A tyrosine at the start of a helix, just past a glycine-rich loop, offered an antibody both a ring to pack against and a hydroxyl for hydrogen bonding. It belonged to the target, a bacterial methylated-DNA-[protein]-cysteine S-methyltransferase DNA binding domain-containing protein.

Target sequence: MSGPLYESIYRLVRQVPPGKVVTYGQVARVVGGCSARMVGFAMAALQEGMNVPWQRVINAKGRISPHGFGYGSALQKQLLEEEGIIFRPDGSIDFDVYGWLPAESFYREE

Starting antibody Fv: VH: EVQLVQSGAEVKKPGESLKISCKGSGYNFIHTYYGWVRQMPGKGLEWMGMINLNTGKTYYSEKFKVQVTISADKSISTAYLQWSSLKASDTAMYYCARISFLPNRARIYWGQGTLVTVSS VL: DIVMTQTPLSLSVTPGQPASISCRSSQSLDGDDGKRRLHWYLQKPGQSPQLLIYEVSKRASGVPDRFSGSGSGTDFTLKISRVEAEDVGVYYCMQLSYKLATFGQGTKVEIK

A model of the two together, with the target as the first chain:
Amino acid sequence: MSGPLYESIYRLVRQVPPGKVVTYGQVARVVGGCSARMVGFAMAALQEGMNVPWQRVINAKGRISPHGFGYGSALQKQLLEEEGIIFRPDGSIDFDVYGWLPAESFYREE
Amino acid sequence: EVQLVQSGAEVKKPGESLKISCKGSGYNFIHTYYGWVRQMPGKGLEWMGMINLNTGKTYYSEKFKVQVTISADKSISTAYLQWSSLKASDTAMYYCARISFLPNRARIYWGQGTLVTVSS
Amino acid sequence: DIVMTQTPLSLSVTPGQPASISCRSSQSLDGDDGKRRLHWYLQKPGQSPQLLIYEVSKRASGVPDRFSGSGSGTDFTLKISRVEAEDVGVYYCMQLSYKLATFGQGTKVEIK
């Protein structure tokens, strides 16, 4: 299950700091050669000891996906709240405050 | 491989304080919680609460919320259960549990138990 | 807190005969993380609890085929098709949520 593509996805997601989030699509674009759906499959394939902060990956609408990534959507929300993220009343996350952009990190490195 | 080692048995008097520990071996996972379970003599298992090892956030069962304090030291992968003033009714076996949350499942590992005896 | 209620609390079984233990939750365990919340443990005398069945029906590593679990919503069942001497102990159902776990009262299984 864990191939070079999955390891590239995991390496990128590990860079997301606590209290910040990325989308499945952002991860896919930076890694290349994969879709947002494949990023989701990589998250679902995580094993103990890989230490990938999968809770920090959310959908393009700024929401926690309702499908079976994580131990339910309530767990992912709890983990993000413990990191200091405040959800809007509609369940979305303010990307201006909490978004982390891999491309932004790249530009800073020049 | 995860192993949990709890501190040794304790014999205490009512009114004394106590802090027991649970040390996890192996790699620390960022989604790890430590839980505590009480088993009074001849009784069943009771969940007391848990702590996120990495953030320090605690979640107590309502029954135990004011009776005990759960804490952790992530640098040594250790969770603690403590009483400021023991009562005879605190006599029990105390188990720790390490809960690792993965995207699609939870894994639970158990300590060997710590017997606490509180008597005059 | 979700209350878990087991029946019976005690069960005396002739070796080789089946046993069945019922567990009822105070709230439906269906939903987002539904069946992933309900587990069964066996505690043999003097030992820590050991996982028997996880996520309602999945046997833990090394657990014999004679153990099976089923159920949904609020009603769950553990079955032992043929009880053996090594199966003696107290069986607990447990729900595990993201904030708390809750155990049933336990069912003591003895050999007649």

All structures and effects were computed, and none came from experiment. Numbering runs sequentially along each chain, making that tyrosine Tyr71. Antibody residues are marked heavy or light, and unmarked residues are the target's. Each step edited the best design so far, called the reference, and was compared with it.

The first step changed heavy Pro103 to Thr in CDR-H3. The proline lay against Leu46 and Trp54 and made backbone hydrogen bonds with Gly70 and Tyr71. The variant was predicted to preserve affinity and, like any tie, was not carried forward. Threonine kept the Trp54 and Gly70 contacts and bonded to the Met43 and Ala44 backbones, perhaps offsetting what it gave up.

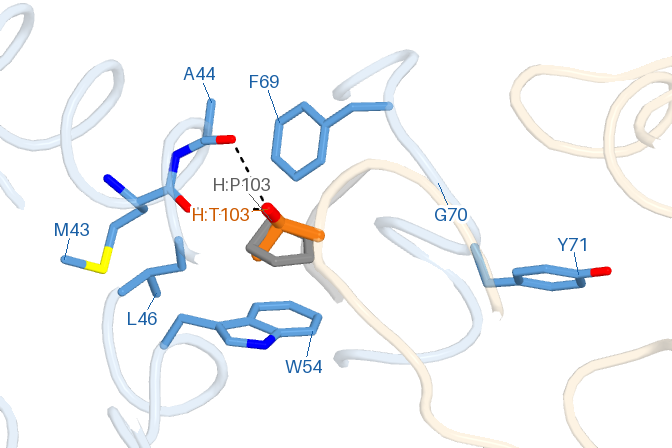
Heavy Pro103 to Thr, with the old side chain gray, the new one orange, and target residues including Met43, Ala44 and Trp54 blue. These views use one predicted model apiece and draw its polar contacts as dashes; the text counts only contacts that most of the models share.

Heavy Tyr33 to Asp replaced a CDR-H1 residue that hydrogen-bonded to Gln78 and Glu82 and touched Leu79. The modelled association deteriorated sharply, and the edit was dropped. No reliable pose emerged, but a short, acidic side chain would plausibly miss those partners and repel Glu82.

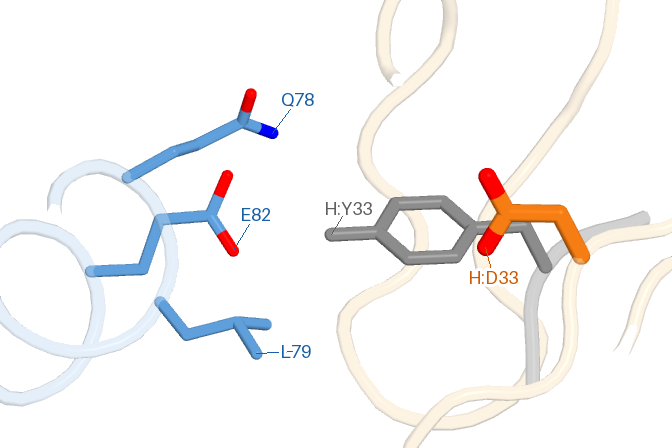
Heavy Tyr33 to Asp, with Gln78, Leu79 and Glu82.

Heavy Ser100 to Tyr came with heavy Asn104 to Lys. In CDR-H3, the serine had bonded to Glu48 and the asparagine to the Ala44 backbone. This binder was a comparable predicted hit to the reference. Both new residues rested against the same partners without hydrogen bonds, suggesting that those bonds were replaceable.

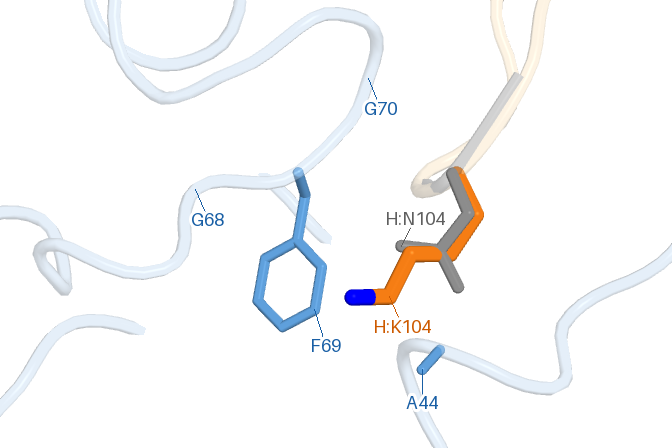
Heavy Asn104 to Lys, with Ala44, Phe69 and Gly70.

Heavy His31 to Ile was paired with heavy Lys57 to Asn. The histidine bonded to Trp54 and Gln55 and touched Leu79, while the CDR-H2 lysine lay against Glu82. Introducing both gave steady computed binding. Isoleucine lost the hydrogen bonds, but both positions kept their packing, which may have sufficed.

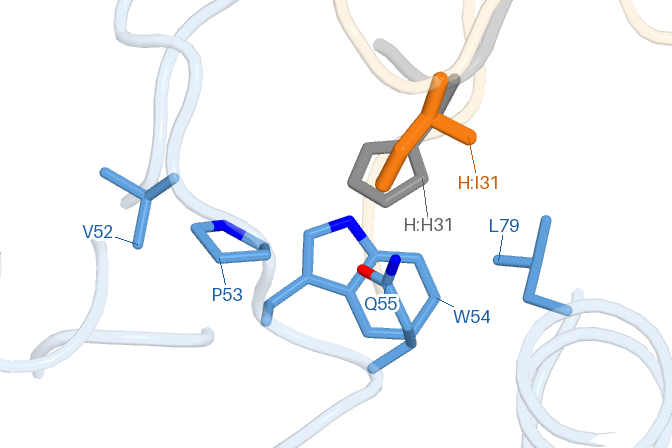
Heavy His31 to Ile, with Trp54, Gln55 and Leu79.

Heavy Phe29 to Lys removed a CDR-H1 ring resting on Gly49. The edit appeared inconsequential for predicted binding. Lysine's backbone bonded to Asn51 while heavy Asn28 and heavy Ile30 lost their bonds to it, suggesting an adaptable loop.

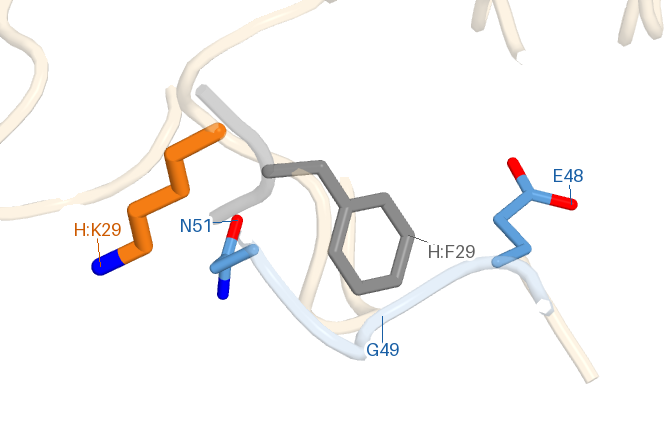
Heavy Phe29 to Lys, with Gly49 and Asn51.

Heavy Asn104 to Ser shortened the side chain that bonded to the Ala44 backbone. With this edit, binding was expected to stay about the same. Serine only grazed the target, again implying that the bond was dispensable.

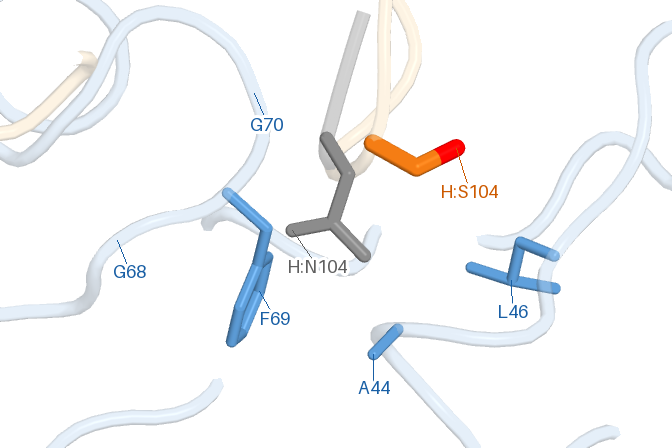
Heavy Asn104 to Ser, with Ala44, Leu46 and Phe69.

Heavy Ile30 to Arg altered a residue that nestled against Asn51, Val52 and Pro53, its backbone bonded to Asn51. The variant was predicted to lower affinity greatly and was discarded. It could not be placed with confidence, so a poor fit for arginine's length and charge remained only a possible cause.

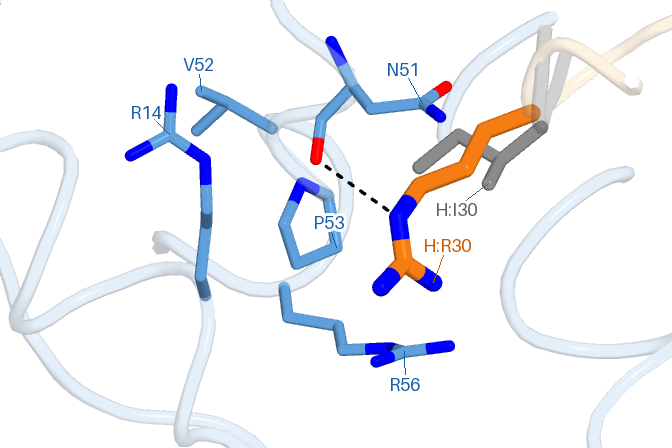
Heavy Ile30 to Arg, with Arg14, Asn51, Pro53 and Arg56.

Heavy Phe29 to Asn and heavy Ile30 to Val together changed the residues lying on Gly49 and on Asn51 through Pro53. The modelled association seemed to hold. Asparagine touched Asn51, valine kept only the backbone bond, and heavy Arg98 gained a salt bridge with Glu48. Lost packing alone therefore seemed unlikely to explain the earlier arginine result.

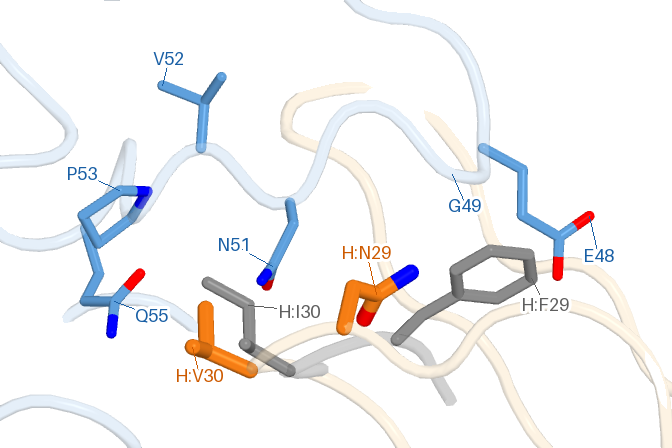
Heavy Phe29 to Asn and heavy Ile30 to Val, with Gly49, Asn51 and Pro53.

Heavy Arg105 to Lys exchanged a CDR-H3 residue that only brushed Tyr71. The predicted hit was comparable to the reference. Lysine stayed just as peripheral and kept the charge, which probably explained the tie.

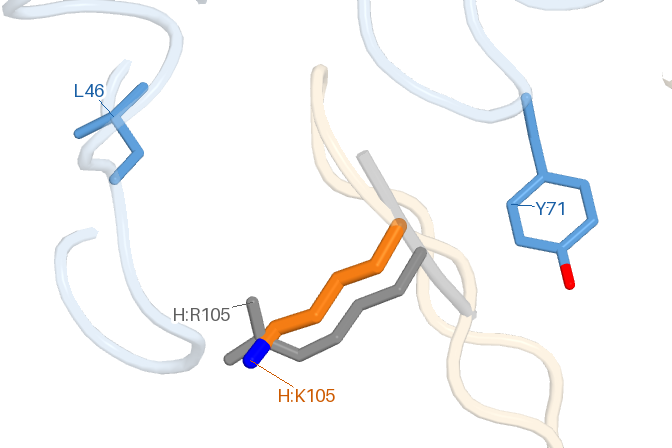
Heavy Arg105 to Lys, with Leu46 and Tyr71.

Heavy Phe101 to Trp came with heavy Leu102 to Thr. In CDR-H3, the phenylalanine contacted Tyr71 and Leu75, and the leucine Gln47 and Glu48. Introducing both gave tighter predicted binding, and this design became the reference. Each position kept its partners, while light His39 gained a hydrogen bond to Tyr71. The larger ring may have filled the space better, or threonine may have suited its polar neighbours, but neither edit was tested alone.

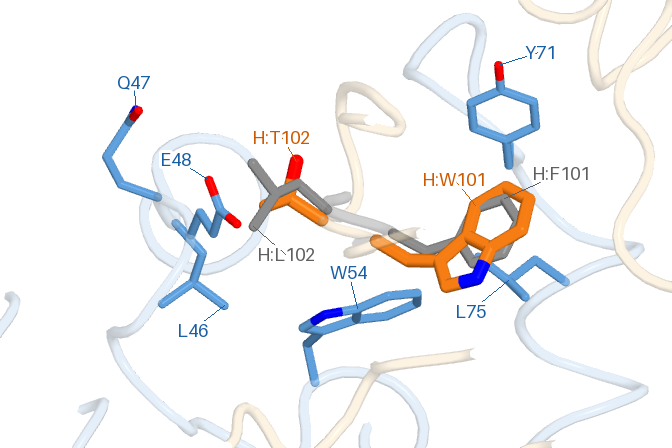
Heavy Phe101 to Trp and heavy Leu102 to Thr, with Gln47, Glu48, Tyr71 and Leu75.

Heavy Asn104 to Gln lengthened a residue that now touched Phe69 as well as bonding to Ala44. The edit appeared neutral for computed binding. Glutamine retained the bond but left Phe69, consistent with a tolerant position.

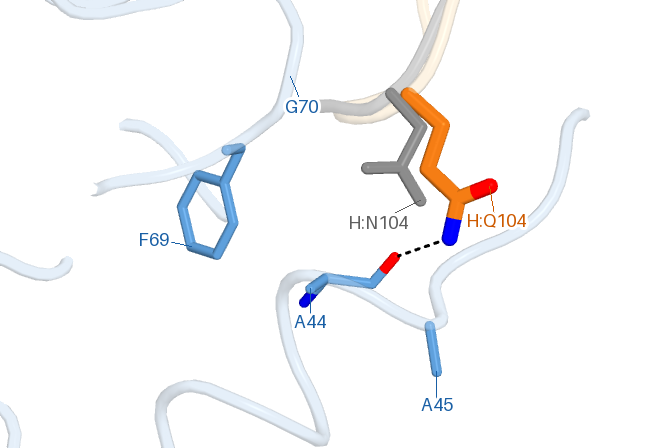
Heavy Asn104 to Gln, with Ala44 and Phe69.

Light Arg36 to Tyr and light Arg37 to Phe changed CDR-L1. The former arginine lay along Phe69 and Gly70 and bonded to Tyr71 and the Gly68 backbone, while the latter scarcely reached Tyr71. With these edits, binding was expected to weaken, so the reference stood. Phenylalanine met Tyr71, but the new tyrosine found no lasting contact, and light His39 lost its bond. Releasing the glycine-rich loop was a plausible cause, though the edits were not separated.

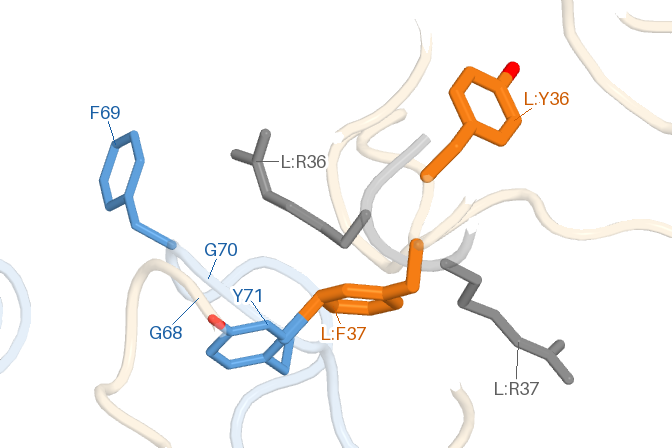
Light Arg36 to Tyr and light Arg37 to Phe, with Gly68 through Tyr71.

Heavy Phe29 to Met replaced a ring that now contacted Glu48 and Gly49. The variant was predicted to preserve affinity. Methionine covered the same residues, so an aromatic ring seemed unnecessary.

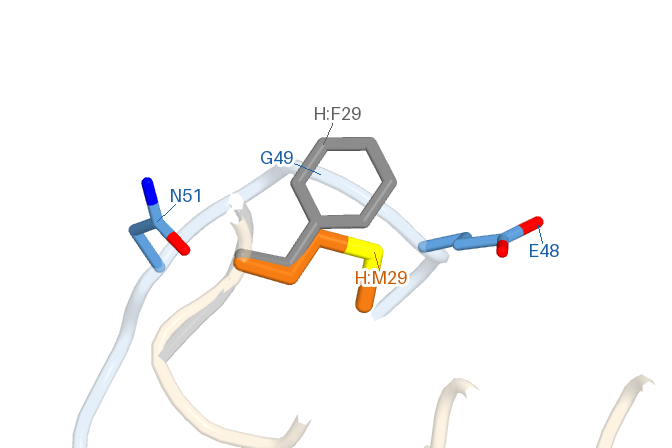
Heavy Phe29 to Met, with Glu48 and Gly49.

Heavy Phe29 to Ser removed that same ring, alongside light Asp32 to Ser, where the aspartate had bonded to Ser73. The modelled association seemed to hold. Neither serine engaged the target appreciably, suggesting that the old contacts contributed little.

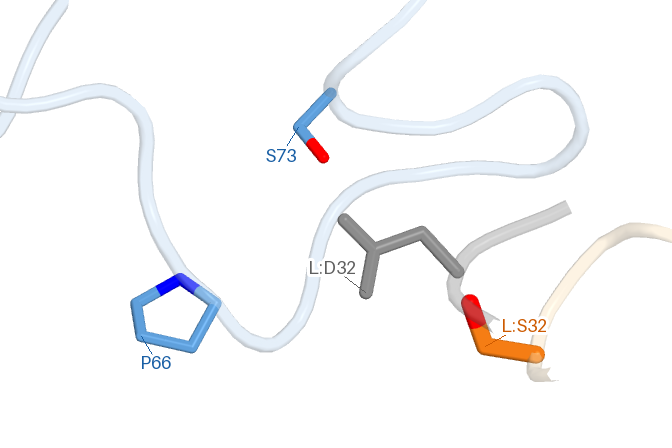
Light Asp32 to Ser, with Pro66 and Ser73.

Light Tyr98 to Thr changed a CDR-L3 residue that lay against Ala74, Leu75 and Gln78, its backbone bonded to Gln78. This binder was a stronger predicted hit and became the reference. Threonine kept the backbone bond, added a side-chain bond to Gln78 and touched Tyr71, Ala74 and Leu75. The backbone of light Leu96 also bonded to Tyr71. A small hydroxyl-bearing residue probably let the loop sit more snugly on the helix.

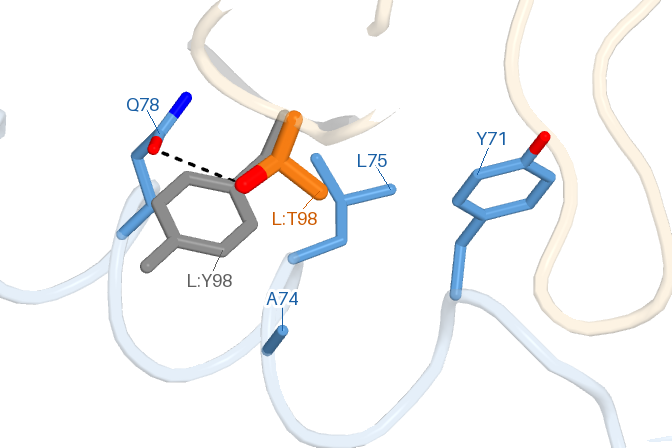
Light Tyr98 to Thr, with Tyr71, Ala74, Leu75 and Gln78.

Heavy Ser100 to Asp replaced the serine that touched and bonded to Glu48. Introducing it gave tighter computed binding, and the edit was kept. Aspartate hardly reached Glu48, and heavy Tyr109 lost contact with that residue. Meanwhile heavy Tyr27, heavy Phe29 and heavy Ile30 gained packing against Glu48, Met50 and Val52, respectively. CDR-H1 may have settled closer, but the contacts did not explain why an acid helped near another acid.

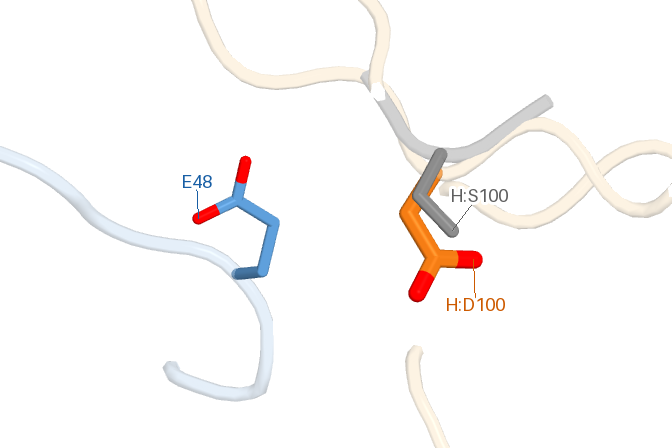
Heavy Ser100 to Asp, with Glu48.

The best design combined heavy Ser100 to Asp, heavy Phe101 to Trp, heavy Leu102 to Thr and light Tyr98 to Thr. It was predicted to bind far better than the start, with a confidently modelled interface.

Final sequence: VH: EVQLVQSGAEVKKPGESLKISCKGSGYNFIHTYYGWVRQMPGKGLEWMGMINLNTGKTYYSEKFKVQVTISADKSISTAYLQWSSLKASDTAMYYCARIDWTPNRARIYWGQGTLVTVSS VL: DIVMTQTPLSLSVTPGQPASISCRSSQSLDGDDGKRRLHWYLQKPGQSPQLLIYEVSKRASGVPDRFSGSGSGTDFTLKISRVEAEDVGVYYCMQLSTKLATFGQGTKVEIK

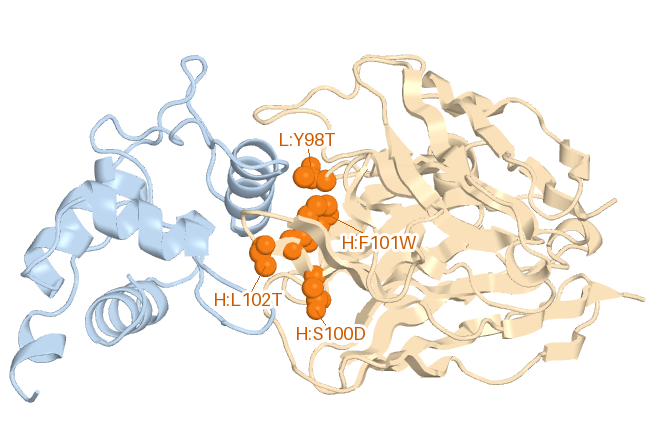
The final complex, with the target pale blue, the antibody pale orange and the changed side chains as orange spheres.

Overall, the predictions favored surrounding Tyr71 and Leu75, with a large aromatic at heavy 101, a hydrogen-bonding histidine at light 39 and a small polar residue at light 98 that also reached Gln78. They favored tyrosine at heavy 33 and polar CDR-H2 residues facing Gln78 and Glu82, and a compact, branched hydrophobic residue at heavy 30. Near Glu48, they preferred aspartate at heavy 100, and threonine at heavy 102 as tested with the neighbouring tryptophan. Heavy 29 and heavy 104 accepted varied side chains without benefit. The changes to avoid were aspartate at heavy 33, arginine at heavy 30, and aromatics replacing both arginines at light 36 and light 37.